# Nanobody mutations against a YezG family immunity protein

The target is a YezG family immunity protein from Pararhizobium.

Target sequence: MATLDSPAEIYNHVFDALLMLPEGDWLEIHLHADVDDGSVGLTADYRTNTDSTENLDVRKLDHSVSKAIRDLRRIMAGSTGKEWTKAHFLLKRSGEYSVHFD

Starting nanobody (numbered sequentially, not by an antibody scheme): QVQLQESGGGLVQAGGSLRLSCAASGHTDILVVMGWFRQAPGKEREFVGAINTRDGSTSYADSVKDRFTISRDNAKNTVYLEMNNLKPEDTAVYYCAAHFLLGLDVTAASSYNYWGQGTQVTVSS

Structure prediction before any mutation:
Amino acid sequence: MATLDSPAEIYNHVFDALLMLPEGDWLEIHLHADVDDGSVGLTADYRTNTDSTENLDVRKLDHSVSKAIRDLRRIMAGSTGKEWTKAHFLLKRSGEYSVHFD
Amino acid sequence: QVQLQESGGGLVQAGGSLRLSCAASGHTDILVVMGWFRQAPGKEREFVGAINTRDGSTSYADSVKDRFTISRDNAKNTVYLEMNNLKPEDTAVYYCAAHFLLGLDVTAASSYNYWGQGTQVTVSS
């Protein structure tokens, strides 16, 4: 089991796994995580170059993705004192990305 | 997925030159940075240099600045490390690395999620 010790490592891991899911050209990939003490709920979709939005099957994601997201929450709680329950990962084809927490 | 393969390593005398290549295959159009790291026996992996695949800008570790040059082949997904005036302290395994997220610290190994297997460079005195 790989240890992911920083947000950058976690972001790279999550986004690399998401890159595997689209079956065609994509412009944006979105992952939404709902996290609590006992579970991680995920949904994902991507936007195409034909302006459509397609759902992604998150069941194809390796178990390490959910672990990475829980680890991110733990790391941020340790450094900021805040425990978010939602995260939104956005990756653009350009390499621009964002992660928003609620 | 992206795969990286280094080549061009070998034995060279101090003061000599060597050119390393890193060929990328797979989903290479997502890459925004390709870089080189090295690791000598008993030492930590250290940053050597990187190139932004979008605009061609480069950065280098101070220890290799003015001796090493990174370039990219416009027609291929291949990056080169041209090493001149080599010194025995340049002896190491050289790794190619790449990442696809903008804004990460290019000098930090943790920014890179794709790595080659490494190629040995040995500089004899």
């Amino acid at each position: 089991m790989a240890t992911l010790d920083s947000p950058a490592e976690i972001y790279n891991h999550v986004f690399d796994a998401l890159l595997m899911l689209p079956e065609g050209d994509w412009l944006e990939i979105h992952l939404h995580a709902d996290v609590d003490d006992g579970s991680v709920g995920l949904t994902a979709d991507y936007r195409t170059n034909t302006d459509s939005t397609e759902n992604l099957d998150v069941r194809k994601l390796d178990h390490s993705v959910s672990k990475a997201i829980r680890d991110l929450r733990r790391i941020m709680a340790g450094s900021t004192g805040k425990e978010w329950t939602k995260a939104h990962f956005l990756l653009k084809r350009s390499g621009e990305y964002s992660v928003h927490f609620d | 997925q992206v795969q990286l393969q280094e080549s061009g390593g070998g034995l060279v005398q101090a003061g000599g030159s060597l050119r390393l290549s890193c060929a990328a295959s797979g989903h290479t159009d997502i890459l925004v940075v390709m870089g080189w790291f090295r690791q000598a026996p008993g030492k930590e992996r250290e940053f050597v240099g990187a190139i932004n695949t979008r605009d061609g800008s480069t950065s280098y570790a101070d220890s290799v600045k003015d001796r090493f040059t990174i370039s990219r082949d416009n027609a291929k997904n291949t990056v080169y490390l041209e090493m001149n005036n080599l010194k025995p302290e340049d002896t190491a395994v050289y790794y190619c690395a790449a990442h696809f997220l903008l804004g990460l610290d290019v000098t930090a190994a943790s920014s890179y999620n794709y790595w080659g297997q490494g190629t040995q460079v040995t500089v004899s005195s």

All structures and binding effects described here come from computational prediction, and none has been measured.

1. What does F100Y/L102Y/S111G, in the binder's CDR3, do to the starting design? Result: It is predicted to weaken binding greatly and is not kept. At the start, binder F100 lies against target F15, D16, L19 and L91, while the backbones of binder L102 and S111 hydrogen-bond to target G95 and N12, respectively. The candidate cannot be placed reliably, so its contacts are unknown. An added hydroxyl may suit the largely nonpolar site at position 100 poorly, and glycine may loosen the loop.

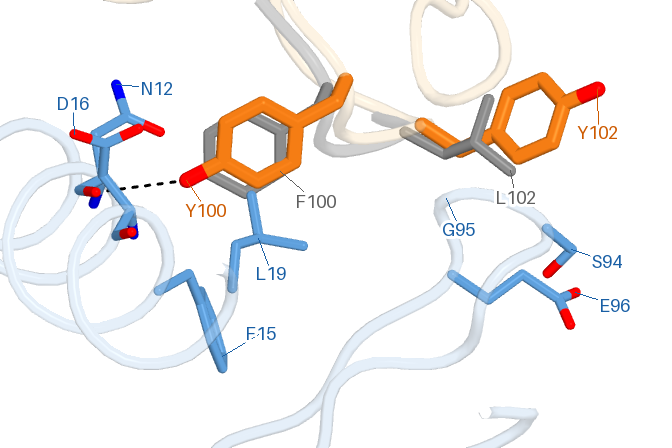
Binder F100Y/L102Y near target F15, D16, L19, G95 and E96, with old side chains gray, new ones orange and target residues blue. Dashes in these pictures mark polar contacts in a single prediction; the text goes by what most predictions agree on, which may be fewer bonds.

2. How does the CDR3 combination L101K/S110L/Y114N fare? Result: Predicted affinity falls sharply, and the starting design stays. Binder L101 normally sits among target Y11, N12, F15 and Y97, while binder S110 and Y114 hydrogen-bond to target N12 and D16, respectively. No dependable model of the new complex emerges. Burying a lysine charge among aromatic rings is a plausible cost, as is shortening residue 114.

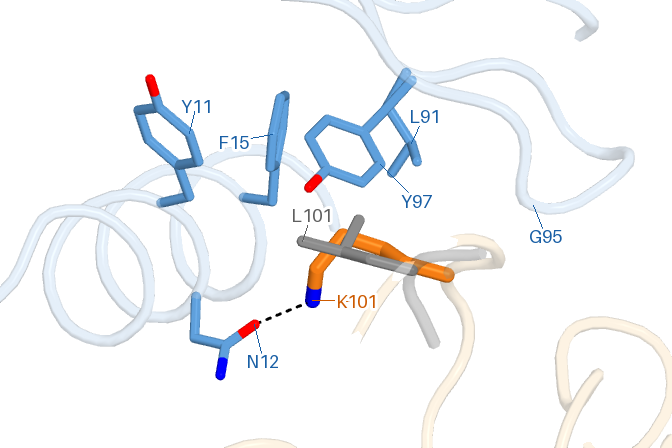
Binder L101K with target Y11, N12, F15 and Y97.

3. What follows from H27M/S111N, in CDR1 and CDR3? Result: The pair is predicted to strengthen binding, giving the best design so far. Binder H27 had no steady partner, whereas M27 grazes target W26 and R93. Binder N111 only brushes target N12, without the backbone hydrogen bond that serine made. Elsewhere, binder R54 settles against target S94 and binder N113 hydrogen-bonds to target N12, though binder Y114 loses its bond to target D16. The benefit may be indirect, and neither mutation can be credited alone.

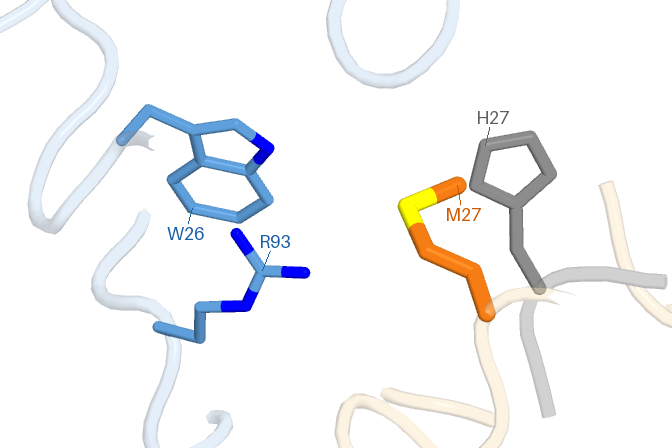
Binder H27M beside target W26 and R93.

4. What is the effect of L102P/Y114A in CDR3? Result: It brings a large predicted loss and is dropped. Binder L102 makes a main-chain hydrogen bond with target G95, while binder Y114 now only skims target D16 and L19. The candidate's position on the target is uncertain. Proline lacks an amide hydrogen and restricts the backbone, so it could disrupt the pairing with the target strand.

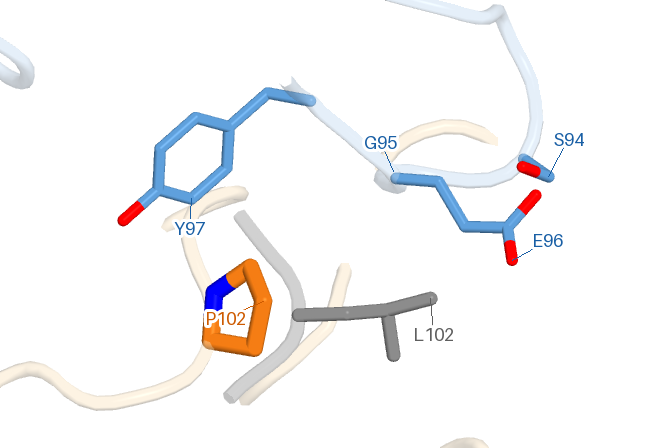
Binder L102P alongside target S94, G95, E96 and Y97.

5. How does binding respond to F100N/L101T/S110N in CDR3? Result: The set is predicted to be very harmful and is discarded. Binder F100 and L101 together cover target F15, L19, L91 and Y97, whereas binder S110 has only marginal contact. The new contacts cannot be established, but smaller, more polar side chains would probably cover this hydrophobic patch poorly.

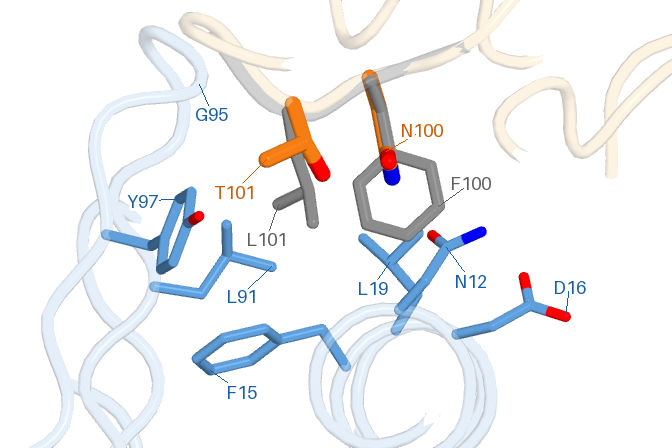
Binder F100N/L101T, laid onto the earlier design's pose, with target F15, L19, L91 and Y97.

6. What happens with I30N/F100L/N113D, spanning CDR1 and CDR3? Result: Predicted affinity falls steeply, so candidate 3 stays. Before the change, binder I30 and F100 both lean on target L19, and binder N113 hydrogen-bonds to target N12. No trustworthy arrangement is found afterward. Reduced nonpolar cover could be responsible, as could a new negative charge near target D16.

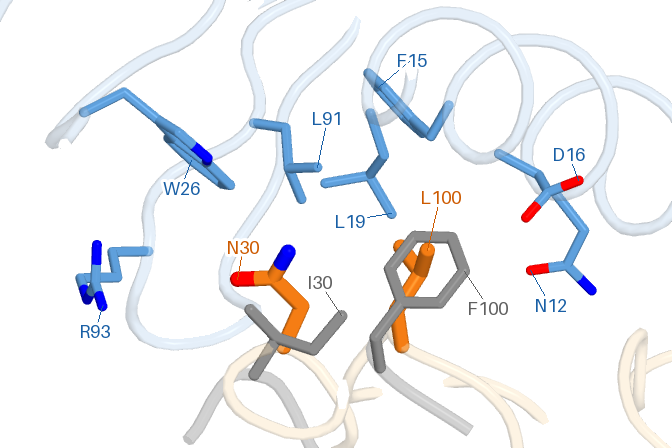
Binder I30N/F100L near target F15, L19, W26 and L91.

7. How does M27E/D29L/R54N, in CDR1 and CDR2, compare with the best design so far? Result: It is predicted to weaken binding severely and is set aside. Binder M27 lies lightly against target W26 and R93, binder D29 forms a salt bridge with that arginine, and binder R54 hydrogen-bonds to the backbone of target R93 and S94. The new complex is too uncertain to interpret, but leucine cannot form the salt bridge, and asparagine may be too short to reach the target loop.

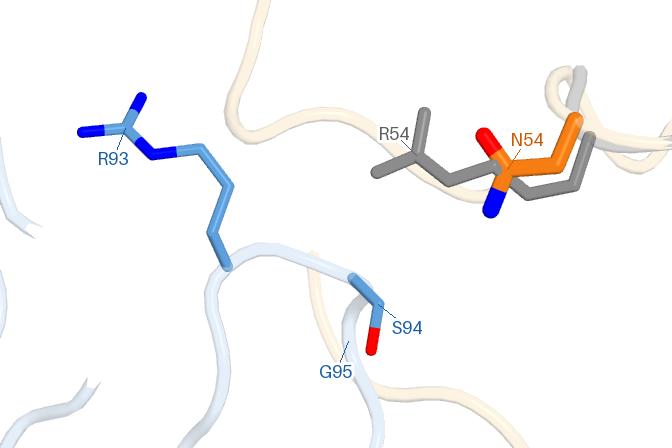
Binder R54N with target R93, S94 and G95.

8. What comes of D29R/S110D, in CDR1 and CDR3? Result: The predicted loss is large, and neither mutation is kept. Although no reliable binding geometry emerges, charge offers an explanation. Binder D29 pairs with target R93, which an arginine would tend to repel. Binder S110 lies near target E9, so aspartate may matter too, but its share is unknown.

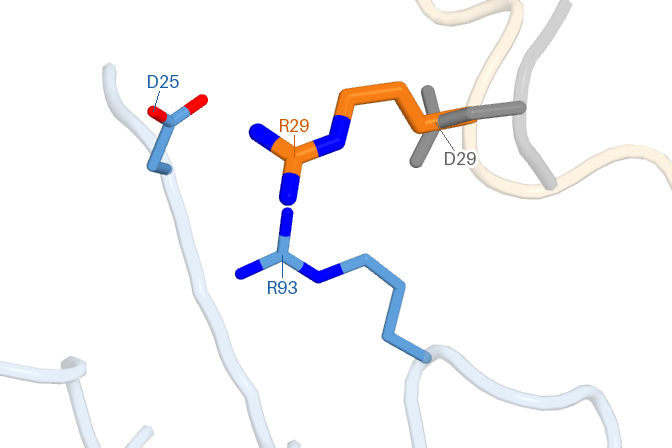
Binder D29R near target D25 and R93.

9. What does F100I/N111D do in CDR3? Result: It is predicted to be harmless, with about the same affinity, and candidate 3 remains the best design so far. Binder I100 keeps phenylalanine's contacts with target F15, D16 and L19 but not L91. The backbone of binder D111 hydrogen-bonds to target N12, while binder L101 and S110 gain contact with target Y11 and E9, respectively. An aromatic ring at position 100 thus seems dispensable, at least alongside N111D.

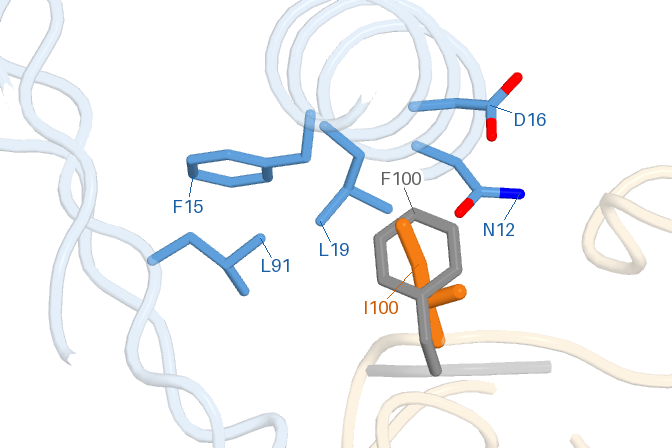
Binder F100I with target F15, D16, L19 and L91.

10. How does D29E/L102M/L104F, in CDR1 and CDR3, fare? Result: Predicted affinity falls, and the set is dropped. Binder E29 retains the salt bridge to target R93, and binder M102 retains the backbone bond to target G95. Binder F104 rests on target A8 and Y97, where leucine only grazed the latter. With these contacts preserved or extended, the interface does not explain the loss.

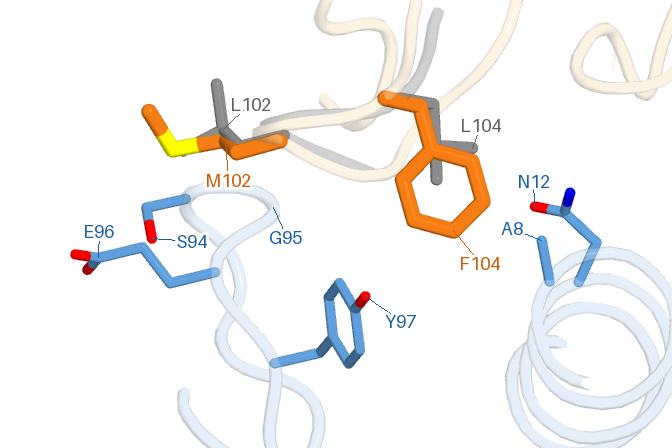
Binder L102M/L104F near target A8, G95, E96 and Y97.

11. What is the effect of I30L/V32I in CDR1? Result: The pair is predicted to be harmful and is not adopted. Binder L30 still meets target L19 and adds W26 and R93, while binder I32 presses more closely on target G95 than valine did. However, binder R54 loses its hydrogen bonds to the backbone of target R93 and S94. That may outweigh both the new packing and the hydrogen bonds regained by binder N111 and Y114.

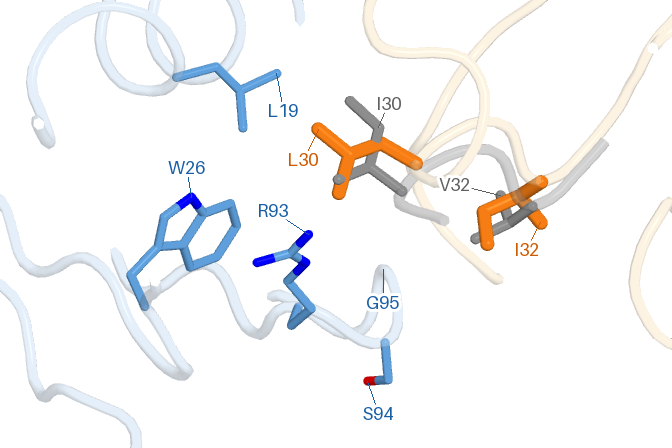
Binder I30L/V32I with target L19, W26, R93 and G95.

12. What follows from F100L/L101F/S110R in CDR3? Result: Predicted affinity falls a long way, leaving candidate 3 in place. Binder F100 and L101 both contact target F15, and binder S110 skims target E9 and N12. The candidate finds no convincing placement. Positions 100 and 101 remain hydrophobic, so their shape may matter, though the arginine could also be responsible.

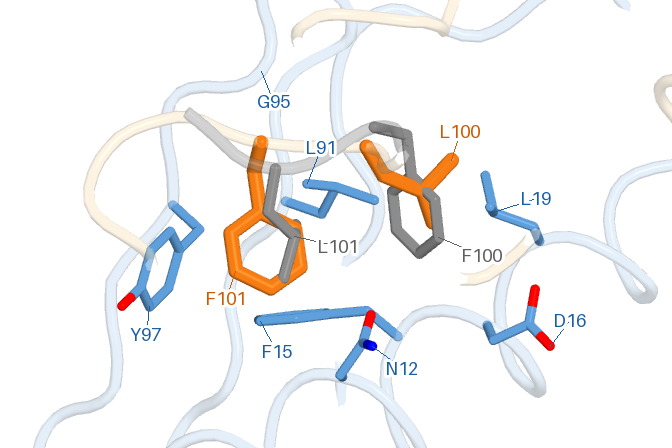
Binder F100L/L101F among target F15, L19, L91 and Y97.

13. How does binding respond to R54W/L104M, in CDR2 and CDR3? Result: The pair is predicted to weaken binding and is left behind. Binder W54 still touches target S94 but lacks arginine's hydrogen bonds to that loop's backbone. Binder M104 makes fuller contact than leucine, reaching target A8 and Y97. Binder Q1 and Y114 gain hydrogen bonds to target D16, while binder N113 loses its bond to target N12. The additions may not repay the lost polar contacts.

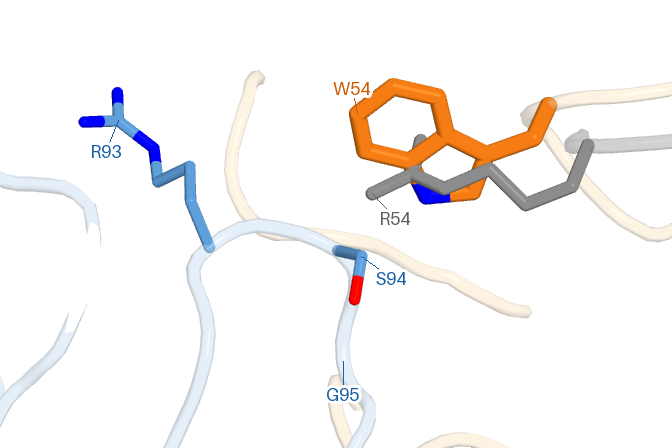
Binder R54W beside target R93, S94 and G95.

14. What happens with V32I/S110E/N113R, in CDR1 and CDR3? Result: Predicted affinity rises, making this the best design so far. Binder I32 and E110 touch the target only lightly, like their predecessors. Where binder N113 hydrogen-bonded to target N12, R113 stretches along target N12, H13 and D16, with a hydrogen bond to the histidine and a salt bridge to the aspartate. Binder Y114 also regains its bond to target D16, although binder R54 and F100 lose some contact. Arginine's reach and charge are the likeliest explanation, but the mutation is not tested alone.

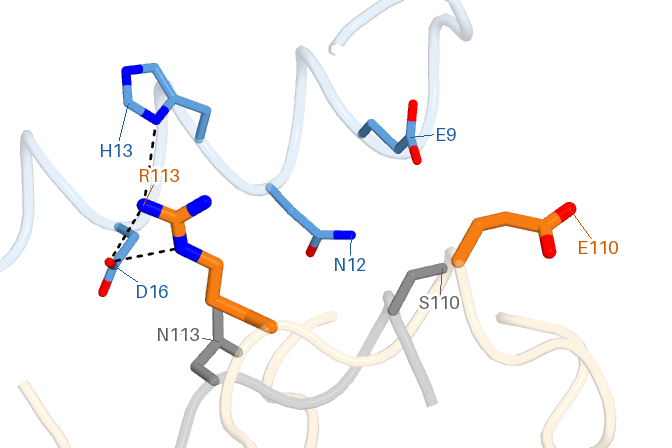
Binder S110E/N113R with target E9, N12, H13 and D16.

15. What comes of I32Y/E110G/R113N at those same positions? Result: It is predicted to be very harmful, so candidate 14 stays. Binder Y32 goes beyond isoleucine's light contact, hydrogen-bonding to the backbone of target R93 and S94, and binder residue 110 remains peripheral. Binder N113 touches only target N12, giving up H13 and D16. This supports a role for the arginine, though tyrosine or glycine may carry costs too.

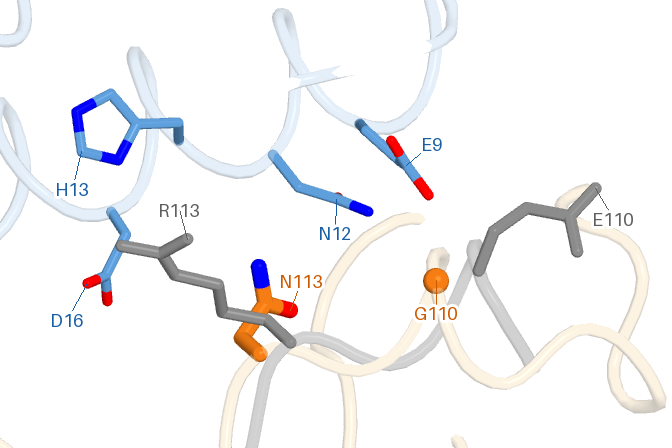
Binder E110G/R113N near target E9, N12, H13 and D16.

16. How does L101N/L102E in CDR3 compare? Result: It gives a large predicted loss and is discarded. Binder L101 nestles against target N12, F15 and Y97, and binder L102 lies along target G95 and E96. The new contacts cannot be modelled with confidence. Asparagine probably suits the aromatic patch poorly, and glutamate may be repelled by target E96.

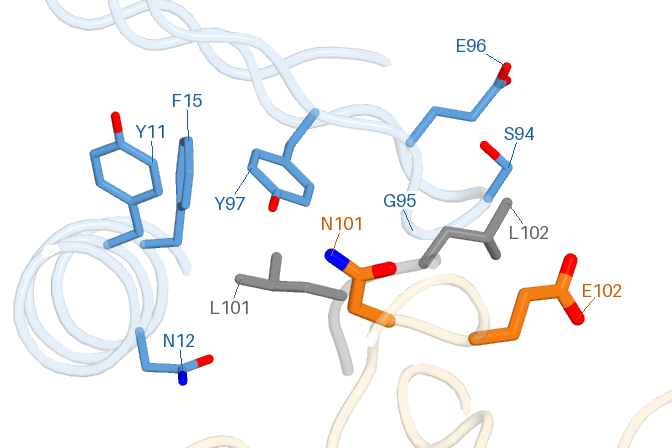
Binder L101N/L102E, laid onto the earlier design's pose, with target F15, G95, E96 and Y97.

17. What does H99Y/L104N/N111S do in CDR3? Result: The set is predicted to be helpful and gives the best design so far. Binder N104 replaces leucine's packing against target Y97 with a hydrogen bond. Position 111 returns to serine and keeps its backbone bond to target N12, while binder residue 99 has no steady target contact before or after. Binder Q1 gains a hydrogen bond to the backbone of target D16, and binder E110 reaches target A8. A polar partner for target Y97 may explain the gain, though indirect effects of the other mutations remain possible.

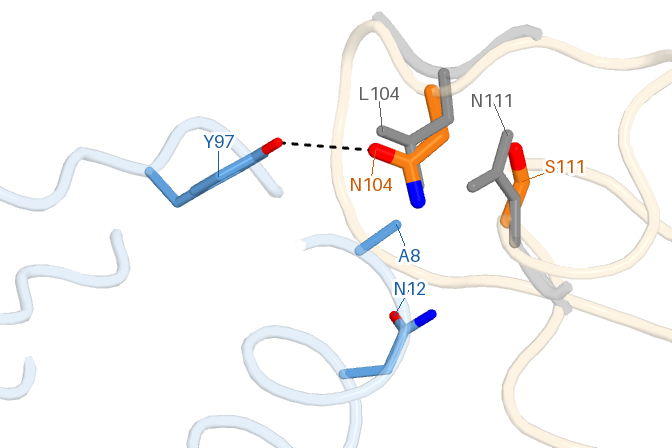
Binder L104N/N111S with target A8, N12 and Y97.

18. What is the effect of M27H/L102P/R113N, in CDR1 and CDR3? Result: It is predicted to weaken binding greatly and is not kept. Beforehand, binder M27 rests on target L19, binder L102 pairs with the backbone of target G95, and binder R113 engages target N12, H13 and D16. The candidate has no reliable placement. Proline may again upset the strand pairing, and asparagine cannot replace arginine's salt bridge.

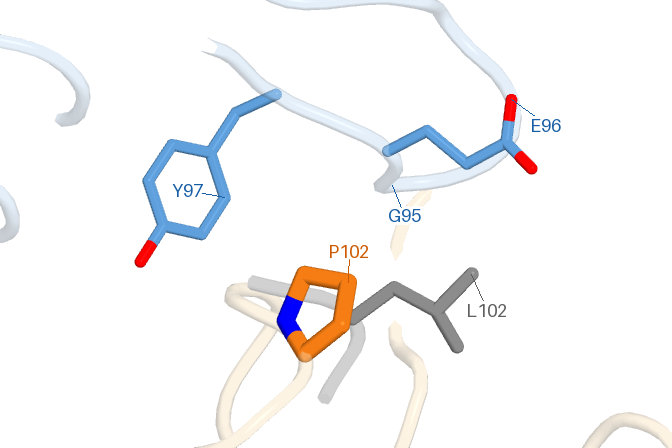
Binder L102P beside target G95, E96 and Y97.

The best design overall is candidate 17, which differs from the start by H27M/V32I/H99Y/L104N/S110E/N113R. It is predicted to bind far more strongly than the starting design, and its interface is modelled with confidence.

Final sequence: QVQLQESGGGLVQAGGSLRLSCAASGMTDILIVMGWFRQAPGKEREFVGAINTRDGSTSYADSVKDRFTISRDNAKNTVYLEMNNLKPEDTAVYYCAAYFLLGNDVTAAESYRYWGQGTQVTVSS

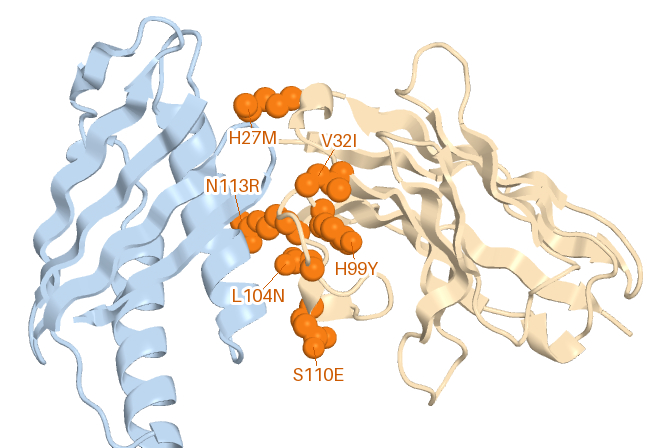
The whole final complex, with the target pale blue, the binder pale orange and side chains that differ from the start shown as orange spheres.

Against this target, the predictions favor an interface carried mainly by CDR3. Binder positions 100 and 101 call for hydrophobic side chains over target F15, L19 and Y97: phenylalanine or perhaps isoleucine at 100, and leucine at 101. Binder position 102 needs a backbone able to pair with target G95, as leucine allows. Around this core, the favored polar pairings are binder R113 with target H13 and D16, binder Y114 with target D16, and binder N104 with target Y97. Binder D29 and R54 hold the target's R93 and S94 loop.

The predictions argue against polar or charged residues at binder positions 100 and 101, proline or glutamate at 102, and removal of the acid at 29 or the arginines at 54 and 113. Extra nonpolar contact at 30 or 104 comes with no predicted gain. Because every candidate combines mutations, each of these single-position preferences is an inference.